Designing a Minibinder for a Bacterial BrnT Family Toxin

This site on a bacterial BrnT family toxin posed a problem of mixed chemistry. Its strands offered hydrophobic side chains, bordered by a loop and a helix bearing charged groups, so a binder had to cover nonpolar surface while accommodating polar neighbours. Every structure and outcome here was computed, and none was measured.

Target sequence: MRFEWDPEKAKKNLKKHGVSFEEAVTVFYDPLSATFDDPDHSVGEYRYITIGLSSRDRLLVVAHAERGESLRIINARTATAHERKKHEG

Starting binder: QLFAKNFSDEEYEEILEKARKSSIELIKEAKEKLGFSKKELRRLRILLILLELVLKLGGPKAFFKAYEKIMKSKKVSEKIKKAIKKFEEILQ

Modelled complex:
């Protein structure tokens, strides 16, 4: 599987969320990971959310799109921050 | 069983809230009564959050699939598996 991303989005994501896209890639090799359709963002392309453990032993939520044999990483963040914001809302 | 019933939207939201409350209580019990180390608590919390998100995004079928993966994994200690089994039993 090939991984791709916008380098400027990766830089912004690392600054904002403390997660590199290189670390996010490792989630896709986690046998405990789970992938879900992201229908709110699946306009013009199929978008997904994958939840799993990174190589740094952190639980990540990775938004991605798939195009043929490649996977495009859109954003990544820790699941604990993601869950905290959701429960506060 | 969790998969044996058709759930209304209200019943589904109740299960999600029960899962959230149960995971908080289980972390507290693990820390205070079961002798979990900081590393073990972090691992347990991570897996409980994974299961909660899987339940929310994929429903009971996805939850059970993720649960089975955890229970079969050699990377998850038996101590943690026992706690996660208790969590799953509470939700049934």
């Amino acid at each position: 599987m090939r991984f791709e991303w916008d380098p400027e989005k990766a830089k912004k994501n690392l600054k904002k969320h403390g997660v590199s896209f290189e670390e996010a890639v490792t989630v896709f090799y986690d046998p405990l990971s789970a992938t879900f359709d992201d229908p709110d963002h699946s306009v013009g392309e199929y978008r997904y959310i994958t939840i799993g453990l990174s190589s740094r032993d952190r639980l990540l939520v990775v938004a991605h799109a798939e195009r043929g044999e490649s996977l495009r990483i859109i954003n990544a963040r820790t699941a604990t921050a993601h869950e905290r914001k959701k429960h506060e809302g | 069983q969790l998969f044996a019933k058709n759930f209304s939207d209200e019943e589904y939201e109740e299960i999600l809230e029960k899962a959230r409350k149960s995971s908080i209580e289980l972390i507290k019990e693990a820390k205070e009564k079961l002798g979990f180390s900081k590393k073990e608590l972090r691992r347990l919390r991570i897996l409980l959050i994974l299961l909660e998100l899987v339940l929310k995004l994929g429903g009971p079928k996805a939850f059970f699939k993720a649960y089975e993966k955890i229970m079969k994994s050699k990377k998850v200690s038996e101590k943690i598996k026992k706690a996660i089994k208790k969590f799953e039993e509470i939700l049934q």

The 92-residue starting design, the first lead, laid its second helix across the target's Phe36, Ile51, Leu53 and Leu59, while its third helix met the loop at target Leu32. Each variant was made from the current lead and compared with it. Swapped residues always belong to the binder.

1. Consider arginine in place of Leu47, with leucine in place of Ile70. Predicted affinity fell, and no reliable binding pose emerged. Leu47 had grazed target Leu32, and Ile70 had packed against it. A new charge or an altered shape beside that nonpolar residue could have been responsible. The starting design remained the lead.

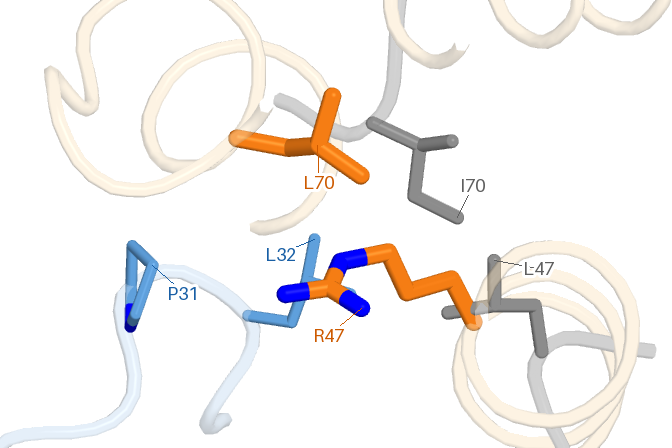
Arg47 and Leu70 near target Pro31 and Leu32, with old side chains gray, new ones orange and target residues blue. In every panel, a dashed line is a polar contact in that particular model; a bond that most other predictions lack is treated as absent in the text.

2. With arginine in place of Lys5 and histidine in place of Arg42, the modelled interface became stronger. Neither position held a steady contact before or after, so any benefit was probably indirect. Elsewhere, binder Lys69 gained a hydrogen bond to the backbone of target Pro31, while binder Ile70 stopped packing on target Leu32. Both swaps were carried forward.

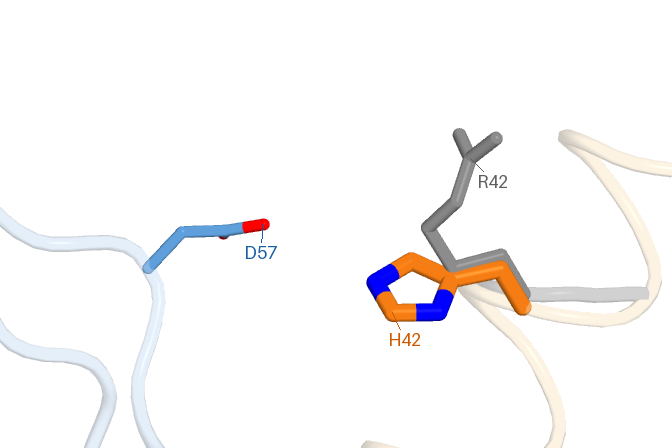
Histidine in place of Arg42 near target Asp57, with the old binder overlaid on the new pose.

3. Glutamine in place of Lys69 sharply lowered predicted affinity, leaving no dependable pose. From the third helix, lysine had packed on target Leu32 and hydrogen-bonded to the backbone of target Pro31 and Ser33. Glutamine, shorter and neutral, presumably could not replace that pairing of a long hydrocarbon stem and a charged donor. Lys69 stayed.

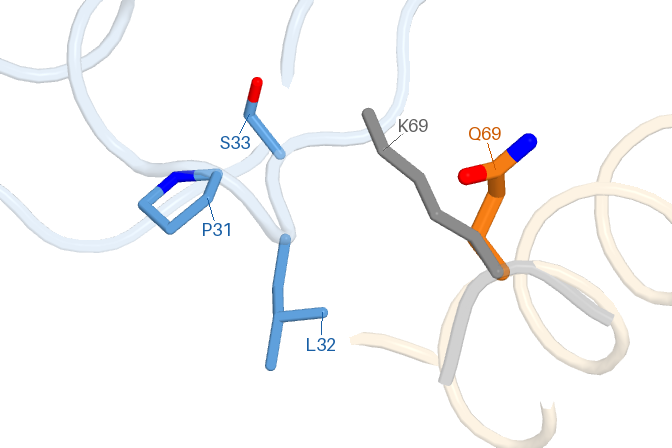
Glutamine in place of Lys69, overlaid on the earlier pose beside target Pro31, Leu32 and Ser33.

4. Consider leucine in place of Ile46 and phenylalanine in place of Val54, both in the second helix. Predicted affinity dropped. Leu46 still packed on target Leu53, and Phe54 reached target Ala34 and Ile51 as well as valine's partner, Phe36. Binder Leu53 and Ile70 also gained packing, but binder Lys69 lost its bond to target Ser33. The larger ring may have nudged the binder out of place. Neither swap was kept.

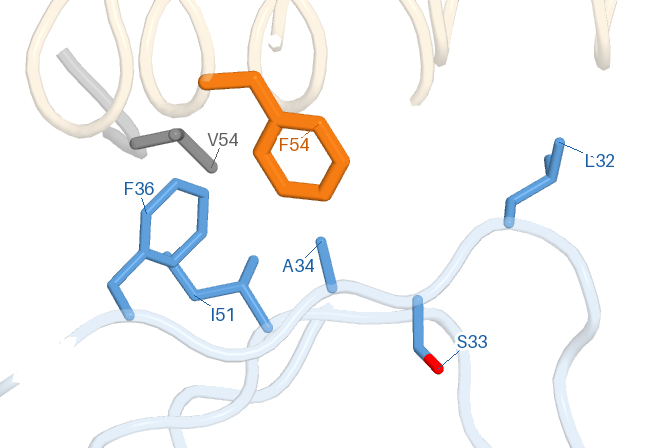
Phenylalanine in place of Val54 among target Leu32, Ser33, Ala34, Phe36 and Ile51.

5. With lysine in place of Val54 and glycine in place of Ile70, the computed interface became far weaker and had no credible pose. Valine had rested on target Phe36, whereas Ile70 had only brushed target Leu32. Burying a charge could have been costly, as could putting flexible glycine in a helix. The lead was unchanged.

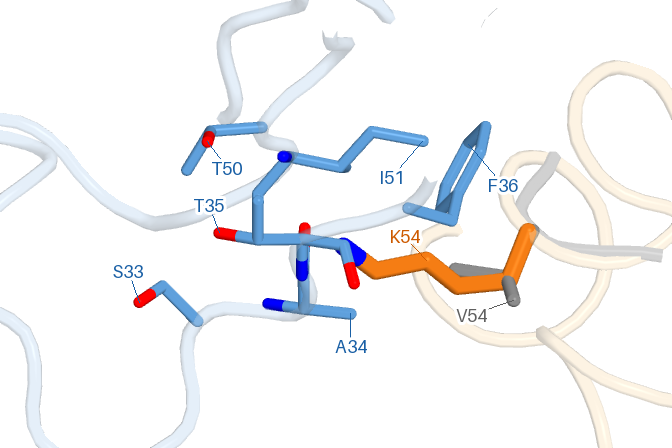
Lysine in place of Val54, overlaid on the earlier pose near target Ala34, Phe36 and Ile51.

6. Aspartate in place of Glu13, with isoleucine in place of Leu57, greatly reduced predicted affinity. No pose could be trusted. Glu13, in the first helix, had lacked a steady contact, but Leu57 had packed on target Phe36. Isoleucine branches closer to the backbone and may have fitted that ring poorly, although aspartate could also have weakened its helix. Both were discarded.

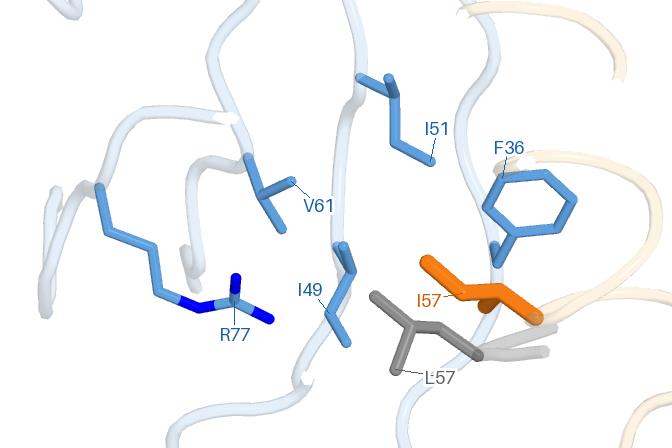
Isoleucine in place of Leu57 near target Phe36, Ile49, Ile51, Val61 and Arg77.

7. Consider glutamine in place of Glu13 and glutamate in place of Lys69. Predicted affinity fell steeply, again without a reliable pose. Glutamate cannot donate the hydrogen bonds that lysine had made to the target loop. Since replacing Lys69 alone had already been damaging, this swap was likelier to blame than the noncontacting position 13. The lead stood.

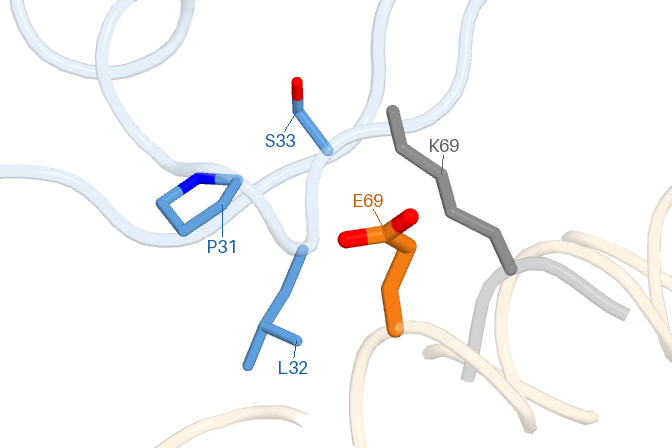
Glutamate in place of Lys69 beside target Pro31, Leu32 and Ser33.

8. With glutamate in place of Lys33 and glutamine in place of Ala83, the predicted interface grew stronger. These positions, in the first and fourth helices, made no steady target contact in either form. Binder His42, however, gained a hydrogen bond to target Asp57. The contacts did not reveal how this arose or which swap mattered. The variant became the current lead.

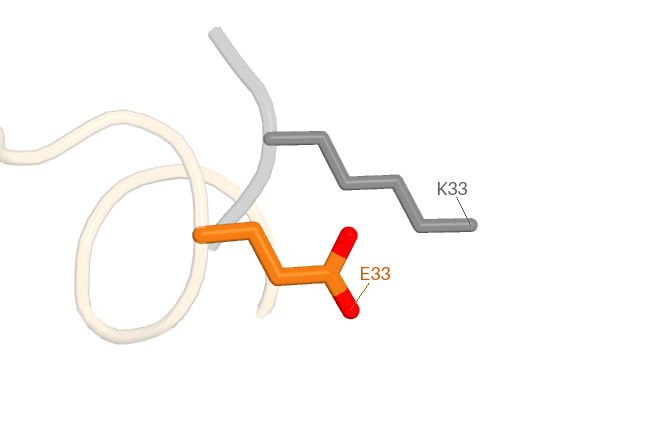
Glutamate in place of Lys33, with no target residue close enough to be drawn.

9. Valine in place of Ala66, with phenylalanine in place of Ser73, lowered predicted affinity. Ala66 had grazed target Ala34, and valine grazed Leu32 too. At loop position 73, a glancing contact became packing on target Pro31 and Leu32, and binder Ile70 regained its packing on the latter. Yet binder His42 lost its bond to target Asp57, suggesting that bulk at one edge disturbed the other. Neither swap was retained.

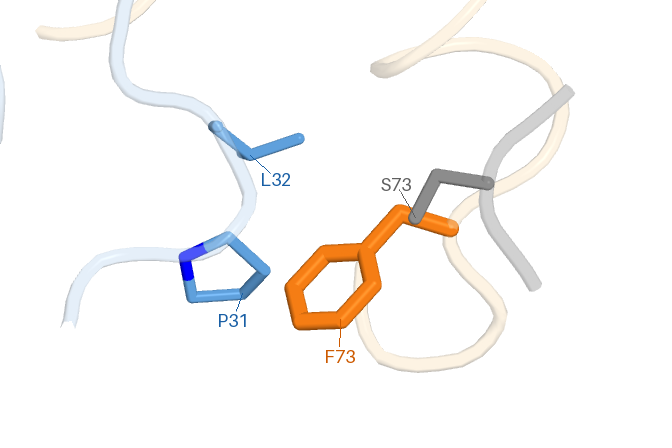
Phenylalanine in place of Ser73 beside target Pro31 and Leu32.

10. Consider phenylalanine in place of Leu50 and glutamate in place of Val54. Predicted affinity was much lower, with no convincing pose. Leu50 had packed on target Ile51 and Leu59, and Val54 on target Phe36. Crowding by the ring, burial of a carboxylate, or both could have disrupted this hydrophobic patch. The current lead remained.

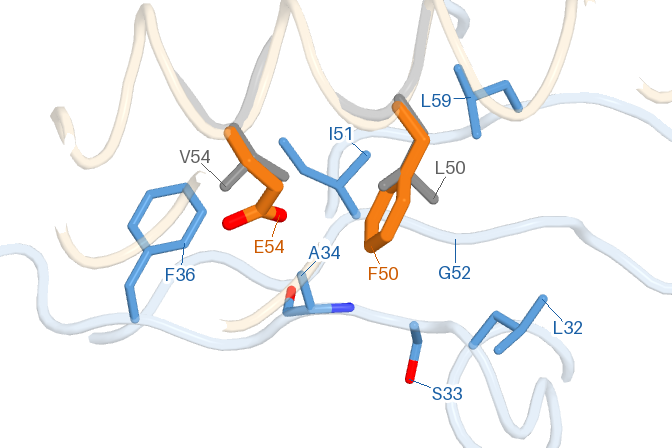
Phe50 and Glu54, overlaid on the earlier pose near target Phe36, Ile51 and Leu59.

11. With alanine in place of Val54 and isoleucine in place of Leu57, the modelled interface became much weaker, and its pose was uncertain. Both original residues had packed on target Phe36. The replacements were still nonpolar, so size and shape appeared to matter as well, though their separate effects were unresolved. Both were dropped.

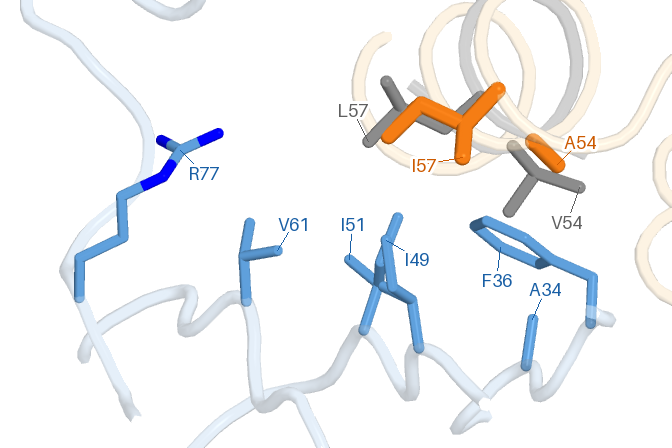
Ala54 and Ile57 near target Ala34, Phe36, Ile51 and Val61.

12. Lysine in place of Leu2 cut predicted affinity severely. Neither residue made steady contact from this loop position. Elsewhere, binder Arg20 lost its packing on target Lys86, and binder His42 its bond to target Asp57. Why so remote a swap mattered was unclear. Leu2 was retained.

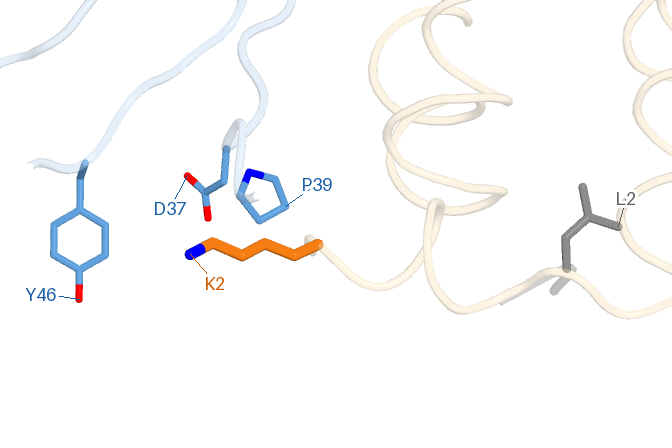
Lysine in place of Leu2 near target Asp37, Pro39 and Tyr46, with the old binder overlaid on the new pose.

13. Consider glycine in place of Arg20, in the first helix. Predicted affinity rose. Arginine had packed against target Lys86, whereas glycine made no steady contact. Removing a positive charge from beside another plausibly relieved repulsion that had outweighed the packing. This variant became the current lead.

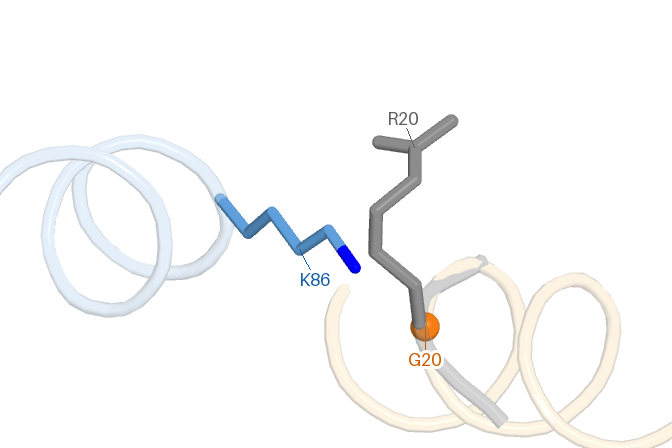
Glycine in place of Arg20 near target Lys86.

14. With arginine in place of His42 and glutamate in place of Lys56, the computed interface was about as strong as before. Arginine replaced histidine's hydrogen bond to target Asp57 with one to that residue's backbone. Lys56's salt bridge to target Glu83 gave way to glancing contacts with target His82 and Lys86, while binder Ile49 gained packing on target Glu83. Gains and losses may have cancelled, and the lead was kept.

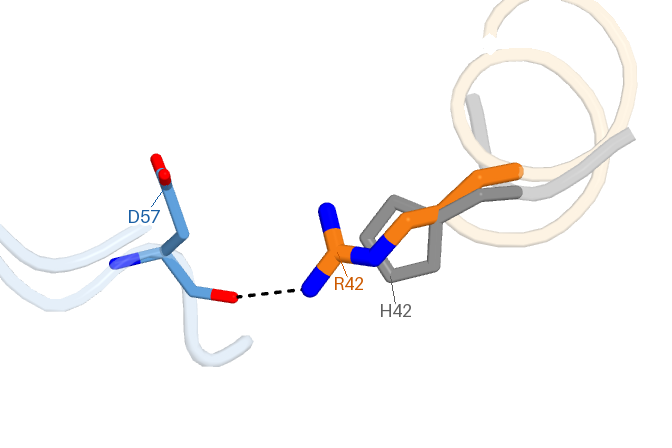
Arginine in place of His42 beside target Asp57.

15. Threonine in place of Ile27 left predicted affinity essentially unchanged. Isoleucine had packed on target His87 from the first helix. The smaller, more polar threonine made no steady contact, and the binder shifted position, perhaps compensating for the loss. The swap was not adopted.

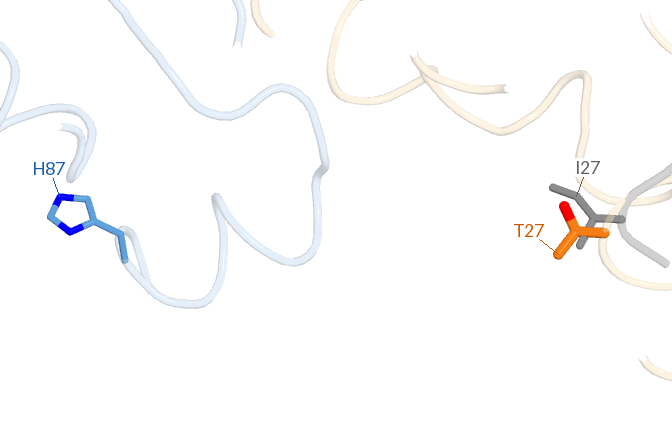
Threonine in place of Ile27 near target His87.

16. Consider serine in place of Val54. Predicted affinity fell greatly. Where valine had packed on target Phe36, serine only skimmed target Ala34, Phe36 and Ile51. This single swap isolated the position, suggesting that a small polar group could not supply the hydrophobic fit needed there. Val54 stayed.

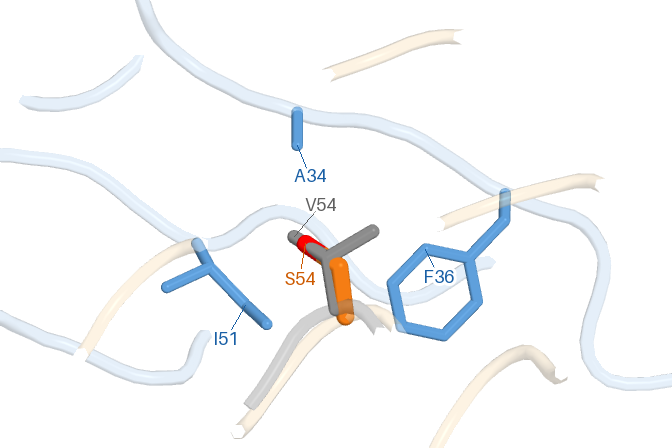
Serine in place of Val54 near target Ala34, Phe36 and Ile51.

The best design was variant 13, carrying Arg5, Gly20, Glu33, His42 and Gln83. It was predicted to bind far better than the starting design, with a confidently modelled interface.

Final binder: QLFARNFSDEEYEEILEKAGKSSIELIKEAKEELGFSKKELHRLRILLILLELVLKLGGPKAFFKAYEKIMKSKKVSEKIKKQIKKFEEILQ

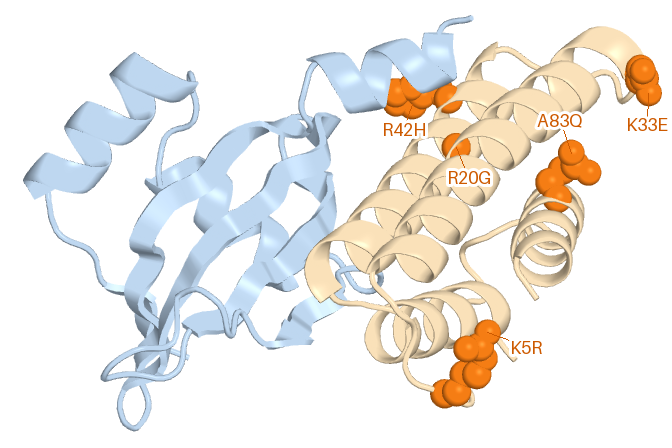
The final complex, with the target pale blue, the binder pale orange and side chains that differ from the start as orange spheres.

The predictions favored a closely fitted aliphatic face on the binder's second helix. Ile46, Ile49, Leu50 and Leu53 covered the target's Ile51, Leu53 and Leu59, while binder Val54 and Leu57, joined by Ala62, covered target Phe36. Position 54 appeared to need valine's modest nonpolar bulk, since every variant with something smaller, larger or charged there fared worse, although only serine was tested alone. Leucine was likewise favored at 50 and 57, on the evidence of paired swaps.

At the edges, the models favored binder Lys69, a long, positive donor for the target's Pro31 to Ser33 loop. Binder His42 bonded to target Asp57 and Lys56 to Glu83, though these two could be replaced together. Binder Ser23, Ile27 and Arg45 met target His87, with Ile27 apparently dispensable. The predictions argued against arginine at position 20 beside target Lys86, against lysine in place of Leu2, and against adding bulky rings merely to gain contact.